Client: What kind of surface does my binder cover? The target is a DinB family protein from a Chloroflexota bacterium.

Target sequence: MELTDIIRFTFERVWTTVDHALDGLTDEEISRRPNGHSNSIGWIAWHMARVEDRWFQMVLQEKPQLWESEWAAKLGMPADPNYAGGGMTPEDVDKFKTPTVQQIKDYSRAARQATSDYVNNVQPEQFDKAIDTFFGRTMTIGEIFGHVLCELNQHAGQVSYLKGYYQGYQGRVIPPPPKSQ

Starting binder, a 93-residue minibinder: GSEEFERELEELSEEFEELAGEIRPAPEDPDEFIAEMLDALLEEIERMMENGVSKVRIMRILFFMIGQYSDPEVKEVLQRAWMIVAEMNQASQ

Predicted complex (target, then binder):
Amino acid sequence: MELTDIIRFTFERVWTTVDHALDGLTDEEISRRPNGHSNSIGWIAWHMARVEDRWFQMVLQEKPQLWESEWAAKLGMPADPNYAGGGMTPEDVDKFKTPTVQQIKDYSRAARQATSDYVNNVQPEQFDKAIDTFFGRTMTIGEIFGHVLCELNQHAGQVSYLKGYYQGYQGRVIPPPPKSQ
Amino acid sequence: GSEEFERELEELSEEFEELAGEIRPAPEDPDEFIAEMLDALLEEIERMMENGVSKVRIMRILFFMIGQYSDPEVKEVLQRAWMIVAEMNQASQ
Repeated sequence: MELTDIIRFTFERVWTTVDHALDGLTDEEISRRPNGHSNSIGWIAWHMARVEDRWFQMVLQEKPQLWESEWAAKLGMPADPNYAGGGMTPEDVDKFKTPTVQQIKDYSRAARQATSDYVNNVQPEQFDKAIDTFFGRTMTIGEIFGHVLCELNQHAGQVSYLKGYYQGYQGRVIPPPPKSQ
Repeated sequence: GSEEFERELEELSEEFEELAGEIRPAPEDPDEFIAEMLDALLEEIERMMENGVSKVRIMRILFFMIGQYSDPEVKEVLQRAWMIVAEMNQASQ
């Protein structure tokens, strides 16, 4: 098993967890803010796709995000490369127009495909390569993989918890791992 | 290093703010303001590149600047410059 196989498997686990949590939710349910103050499921899932897009396009490849090039317009949202949810005030979150479940799935699919393409082509000797992250620090490619997986798993847990909050505890749980090919 | 980045950022930010002050009293049309500011900003970026500032360094500067402003028209100018620079086919330096 190569190190990239572990990374790929872990991304696939995160993606499956989020898809499982979104399954059966309506556009209304994903737009709800718990208690009126916390982030909605739709905001969190959108933010997750924005995180992948930013790290795997702008940071790792120094090119425009899929967001600026295509998806901001498709979702009717600002094409700002910094518009990813970070730093939003409570008023900004109140004004956030949650995309539909389908819009979130479609953007996520594009971002995940780009993530997969990068991970499938990264060579082992590149993991120690230093990258300027645009956020005031340098990180290796390996550290970036760890950082992104950590953040995405935190958010996948938030989405899964909120699904149970709205629909009641269903007794499950992360679905089985996807089959290896 | 970081001193060079800070100097370059300060220089571009000061030029950008000066340009905005020169243009702001005239156009009521947001699109006209954006077009004039973008043209002027790209001329300054071109001068920076001629003086040896790399594409990646300019991307870092613009990315930081986008985060510094809340005015939608100002941000739009910076976002368009970002996209233009990011899509350039230039040897890294």

Consultant: It covers a patch made largely of loops, with some helix and strand alongside. The target's Met58, Pro64, Pro81, Phe134 and Phe135 offer nonpolar surface, among the acidic Glu62, Glu68, Asp80 and Asp132. The binder meets it with helices 3 and 4. All structures and binding changes here are computed, not measured, and reflect how a structure prediction model rates each variant's interface.

Client: Each step builds on the best design so far, the parent sequence. What do Lys75Pro, Met83Gln and Glu87Asp do?

Consultant: The variant is a poorer predicted binder, so the parent stays. All three sit in helix 4. Lys75 forms a salt bridge with the target's Asp80, Met83 rests against its Pro64 and Glu68, and Glu87 only grazes Pro64. The variant has no reliable pose. Proline removes the charge and can disrupt a helix, which makes it a suspect, but the swaps aren't separated.

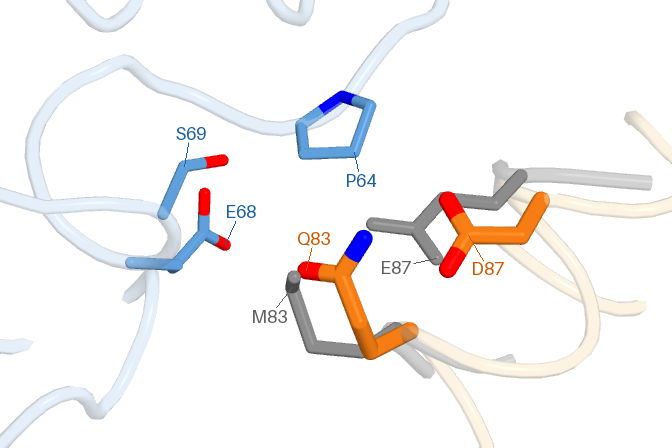
Met83Gln and Glu87Asp, overlaid on the parent's pose near the target's Pro64, Glu68 and Ser69, with old side chains gray, new ones orange and target residues blue. In every panel, a dashed line is a polar contact in that particular model; the description keeps to bonds found in a majority of the models.

Client: How about Trp82Phe, in helix 4?

Consultant: Predicted affinity is higher, and this becomes the parent sequence. Tryptophan lies against the target's Met58, Glu68, Pro81 and Phe134 and hydrogen-bonds to Glu68. Phenylalanine keeps the packing on Met58, Glu68 and Pro81 but gives up the bond and Phe134, while the binder's Arg60 stops packing on Asp132. Those losses don't explain a gain; perhaps the smaller ring fits more comfortably.

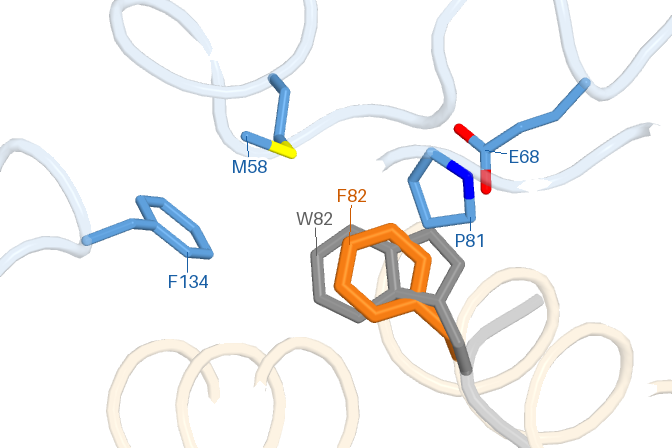
Trp82Phe beside the target's Met58, Glu68, Pro81 and Phe134.

Client: And Gly1Met, Lys55Arg and Phe82Gln together?

Consultant: They are predicted to impair binding severely and are dropped. The binder's Gly1 has no lasting target contact, and its Lys55, in helix 3, hydrogen-bonds to the backbone of the target's Glu62. Glutamine at 82 puts a polar amide where a ring meets Met58 and Pro81. That seems the likeliest cost, though with three swaps and no dependable pose it remains an inference.

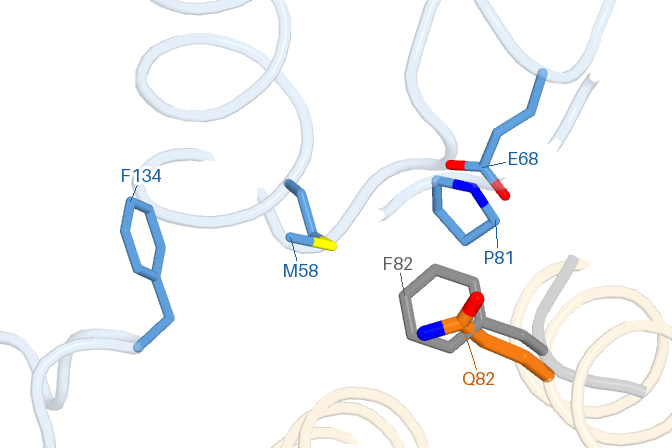
Phe82Gln with the target's Met58, Glu68, Pro81 and Phe134.

Client: What happens with Phe82Tyr, Met83Gln and Ala86Asp?

Consultant: This is a much poorer predicted binder, and the parent stands. In the parent, this stretch of helix 4 puts Phe82 against the target's Met58, Met83 against its Glu68 and Ser69, and Ala86 against its Lys63 and Pro64. Each swap adds polarity, and aspartate brings a charge where a methyl group fits. Burying polar groups without partners is costly, but the model can't place the variant convincingly, and no one swap can be blamed.

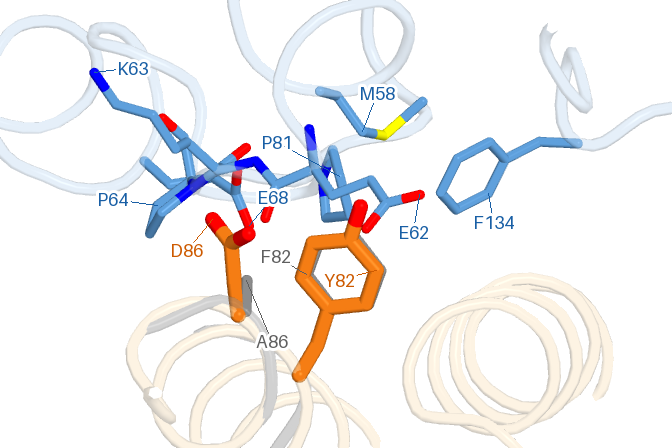
Phe82Tyr and Ala86Asp, overlaid on the parent's pose near the target's Met58, Lys63, Pro64, Glu68 and Pro81.

Client: What does Glu8Asn do?

Consultant: Predicted affinity is essentially unchanged, so it isn't kept. Neither side chain at this helix 1 position holds a contact with the target, which fits the charge there mattering little.

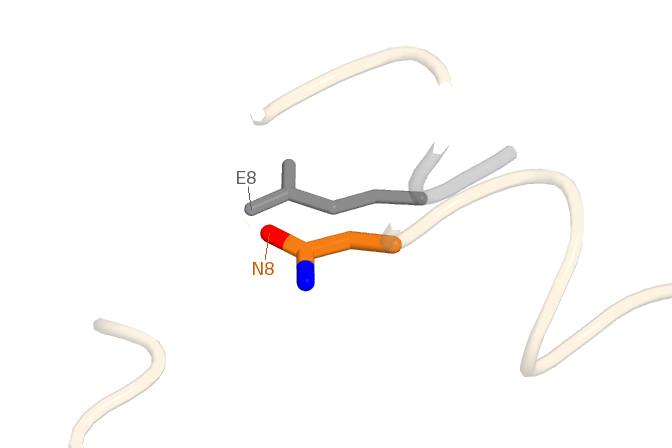
Glu8Asn, with no target residue close enough to draw.

Client: How do Phe63Leu, Phe82Lys and Ala86Ser fare?

Consultant: The set is computed to be highly unfavorable and is left behind. The binder's Phe63, in helix 3, nestles among the target's Met58, Pro81, Asn82, Phe134 and Phe135, and its backbone hydrogen-bonds to Asn82. Leucine lacks that broad, flat ring. Lysine at binder position 82 brings charge to nonpolar surface, and serine adds a hydroxyl by Pro64. No credible pose emerges. Losing both rings plausibly strips the interface's core, though the individual costs are unknown.

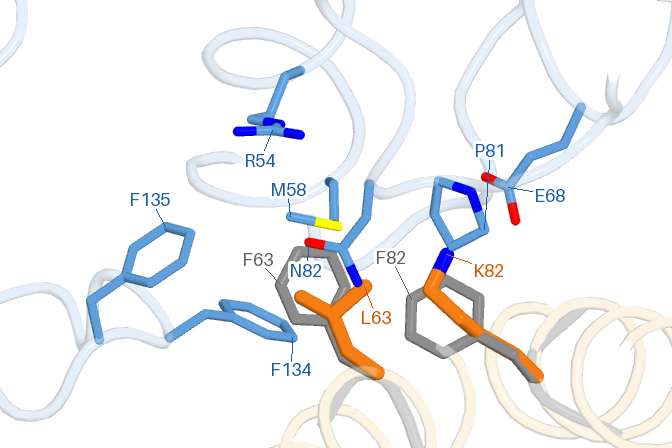
Phe63Leu and Phe82Lys, overlaid on the parent's pose among the target's Met58, Pro81, Asn82, Phe134 and Phe135.

Client: What about Val56Arg, in helix 3?

Consultant: It is predicted to stabilize the complex greatly and gives us a new parent. Valine simply touches the target's Glu62 and Phe134. Arginine still packs on Glu62, forms a salt bridge with it, and hydrogen-bonds to the backbone of the target's Val59 and Asp132. The binder's Phe82 also picks up Phe134. Arginine's long reach and positively charged, hydrogen-donating tip appear well suited to a site lined with an acid and backbone carbonyls.

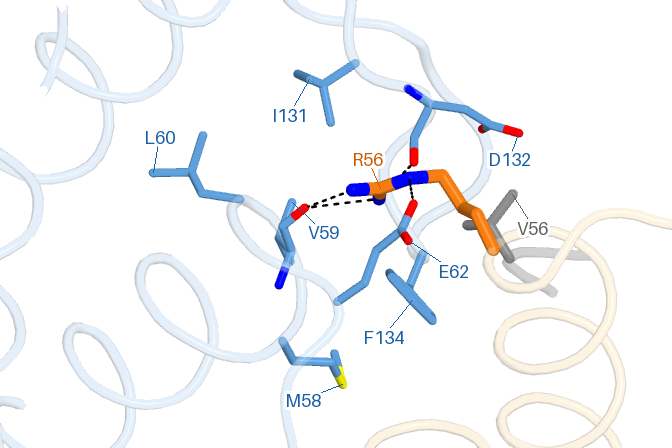
Val56Arg among the target's Val59, Glu62, Asp132 and Phe134.

Client: And Val74Asn, Ile84Thr and Glu87Gln?

Consultant: Predicted binding holds about level, and the parent is retained. These are helix 4 positions. Residues 74 and 84 don't engage the target before or after, and glutamine at 87 leans on the target's Pro64 as glutamate does. That contact doesn't seem to need a charge.

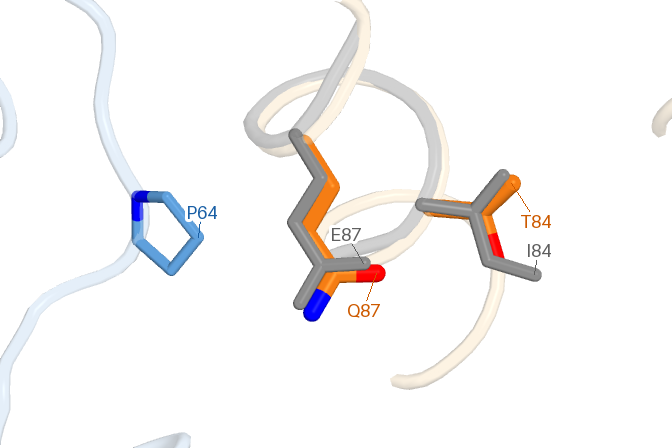
Glu87Gln and Ile84Thr, with the target's Pro64.

Client: What does Arg56Trp give?

Consultant: Predicted affinity is far lower, so arginine stays. Tryptophan can't form the salt bridge to the target's Glu62, and its single ring NH is a poor substitute for arginine's bonds to the Val59 and Asp132 backbone. The model finds no trustworthy pose. Since valine is tolerated here without those bonds, the rigid bulk probably hurts as well.

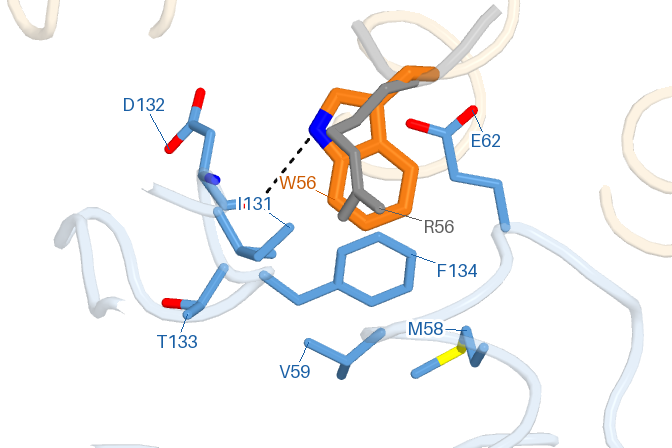
Arg56Trp near the target's Val59, Glu62, Asp132 and Phe134.

Client: How about Gln79Thr, in helix 4?

Consultant: It is computed to be roughly neutral and isn't adopted at this step. Glutamine contacts the target's Asp80, whereas threonine, shorter and bearing a methyl group, contacts Pro81. Meanwhile the binder's Phe82 loses touch with Glu68 and Phe134. The changes may offset each other, or simply matter little.

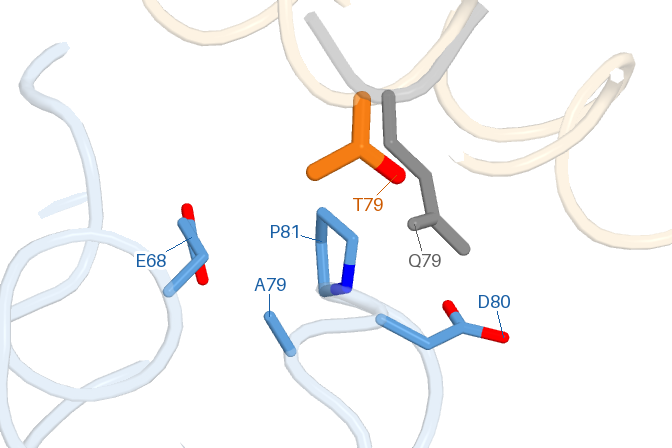
Gln79Thr beside the target's Glu68, Ala79, Asp80 and Pro81.

Client: What do Pro27Ala, Leu38Ala and Arg57Met do?

Consultant: They make a better predicted binder, and all three enter the parent sequence. They lie in a loop, helix 2 and helix 3 respectively, and none has a persistent target contact in either form. Elsewhere, the binder's Arg56 gains packing on the target's Ile131, while Phe82 loses Phe134. A subtle shift in how the helices sit is possible, but the contacts don't settle the cause.

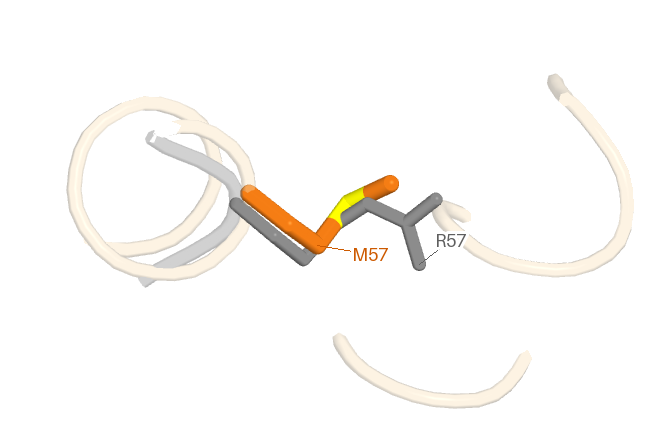
Arg57Met, with no target residue near enough to show.

Client: And Glu36Arg, Arg47Glu and Glu87Gln?

Consultant: Predicted affinity hardly moves, and the parent stays. The charge reversals are in helix 2, at positions that don't engage the target, and they cancel in net charge. Residue 87 again rests on the target's Pro64 as either acid or amide.

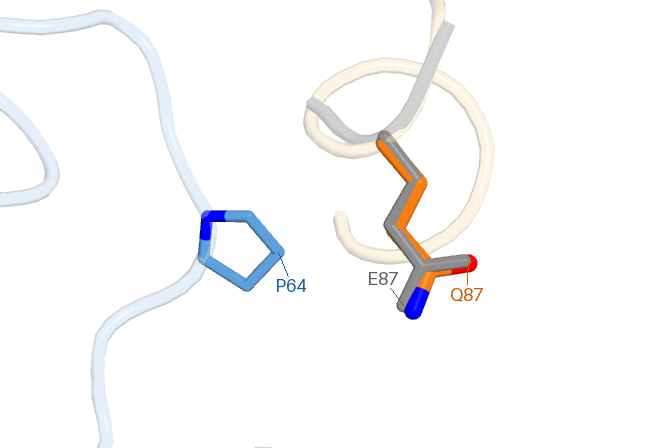
Glu87Gln next to the target's Pro64.

Client: What happens with Phe82Ala?

Consultant: It is predicted to destabilize the complex sharply and is discarded. A methyl group can't cover the surface of the target's Met58, Glu68 and Pro81 that the ring occupies, and no firm pose remains. As a lone swap, this is the clearest evidence that binder position 82 needs substantial packing.

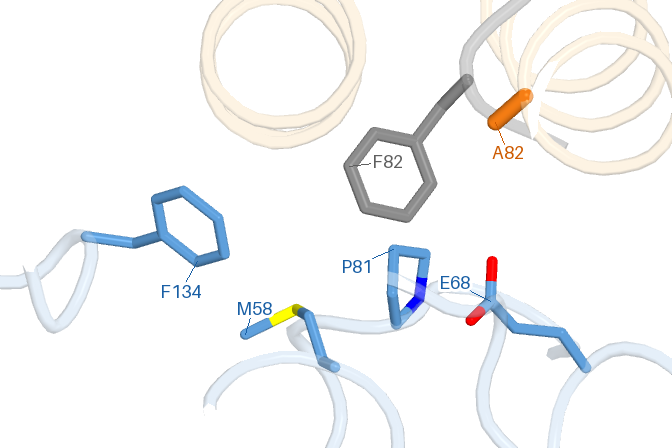
Phe82Ala with the target's Met58, Glu68, Pro81 and Phe134.

Client: How about Arg56Lys, Phe63Tyr and Gln90Glu?

Consultant: Together they are predicted to impair binding heavily, so the parent holds. Lysine keeps the charge at binder position 56 but lacks the forked tip with which arginine can span the target's Glu62, Val59 and Asp132. Tyrosine adds a hydroxyl to the ring lodged among Met58, Phe134 and Phe135. The binder's Gln90 is in a loop with no regular target contact. Either of the first two swaps could be responsible, and the pose is too uncertain to tell.

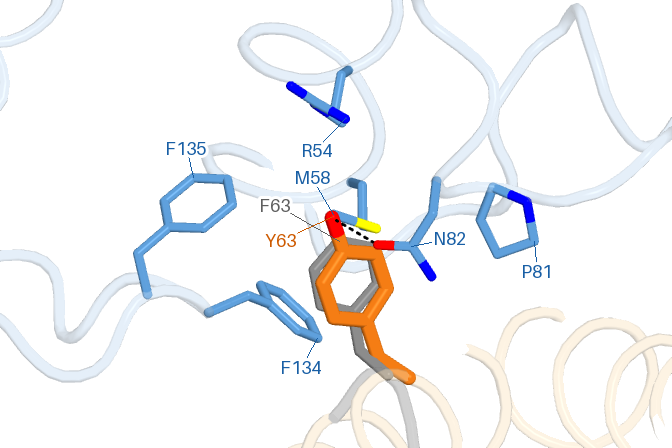
Phe63Tyr among the target's Arg54, Met58, Pro81, Asn82, Phe134 and Phe135.

Client: And Leu42Met, Ile66Asn and Gln79Thr?

Consultant: This set is computed to be favorable and is carried forward. Position 42, in helix 2, makes no steady target contact either way. In helix 3, Ile66 packs on the target's Pro81, whereas asparagine hydrogen-bonds to its Asn82. Threonine at 79 moves from Asp80 to Pro81, perhaps covering for the isoleucine. Some packing is lost: the binder's Arg56 on Ile131, Phe82 on Glu68 and Met83 on Pro64. Gln79Thr alone is neutral in an earlier parent, so the new hydrogen bond is an appealing explanation, but nothing isolates it.

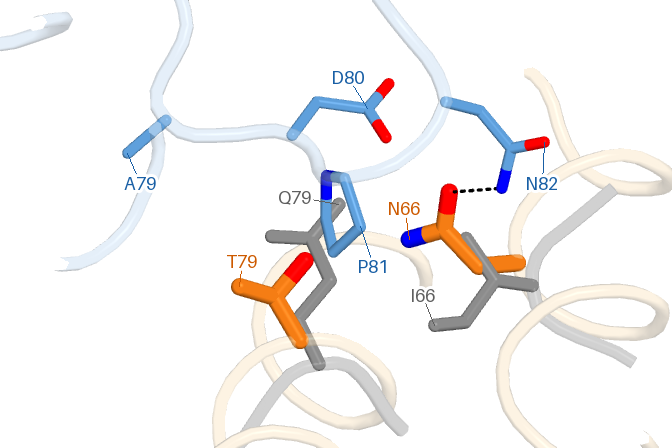
Gln79Thr and Ile66Asn near the target's Ala79, Asp80, Pro81 and Asn82.

Client: Which design comes out best overall?

Consultant: That last one, a far better predicted binder than the start, with a confidently modelled interface. It carries Pro27Ala, Leu38Ala, Leu42Met, Val56Arg, Arg57Met, Ile66Asn, Gln79Thr and Trp82Phe.

Final sequence: GSEEFERELEELSEEFEELAGEIRPAAEDPDEFIAEMADALMEEIERMMENGVSKRMIMRILFFMNGQYSDPEVKEVLTRAFMIVAEMNQASQ

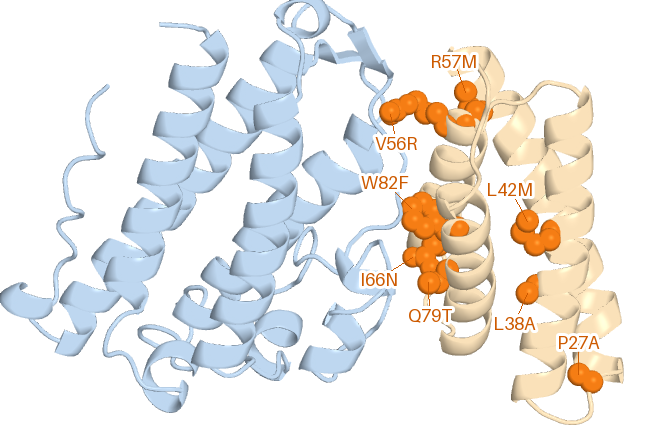
The final complex, with the target pale blue, the binder pale orange and side chains that differ from the start as orange spheres.

Client: So what does this target want from a binder?

Consultant: The predictions favor an aromatic core with well-placed polar partners around it. Single swaps give the firmest support to arginine at binder position 56, reaching the target's Glu62 and nearby backbone, and phenylalanine at 82, against Met58 and Pro81. Phe63 appears to complete the core by Phe134 and Phe135, though it is only ever changed alongside other residues.

Around these, the best model has the binder's Arg60 and Lys75 paired with the target's Asp132 and Asp80, Lys55 and Met59 on Glu62, Asn66 bonded to Asn82, Thr79 on Pro81, Met83 on Glu68 and a small Ala86 by Pro64. Position 87 accepts glutamate or glutamine.

The predictions argue against tryptophan at 56 and alanine at 82. Less certainly, since the swaps come in groups, they discourage lysine at 56, replacing Phe63, proline at 75, and polar side chains at 82, 83 or 86.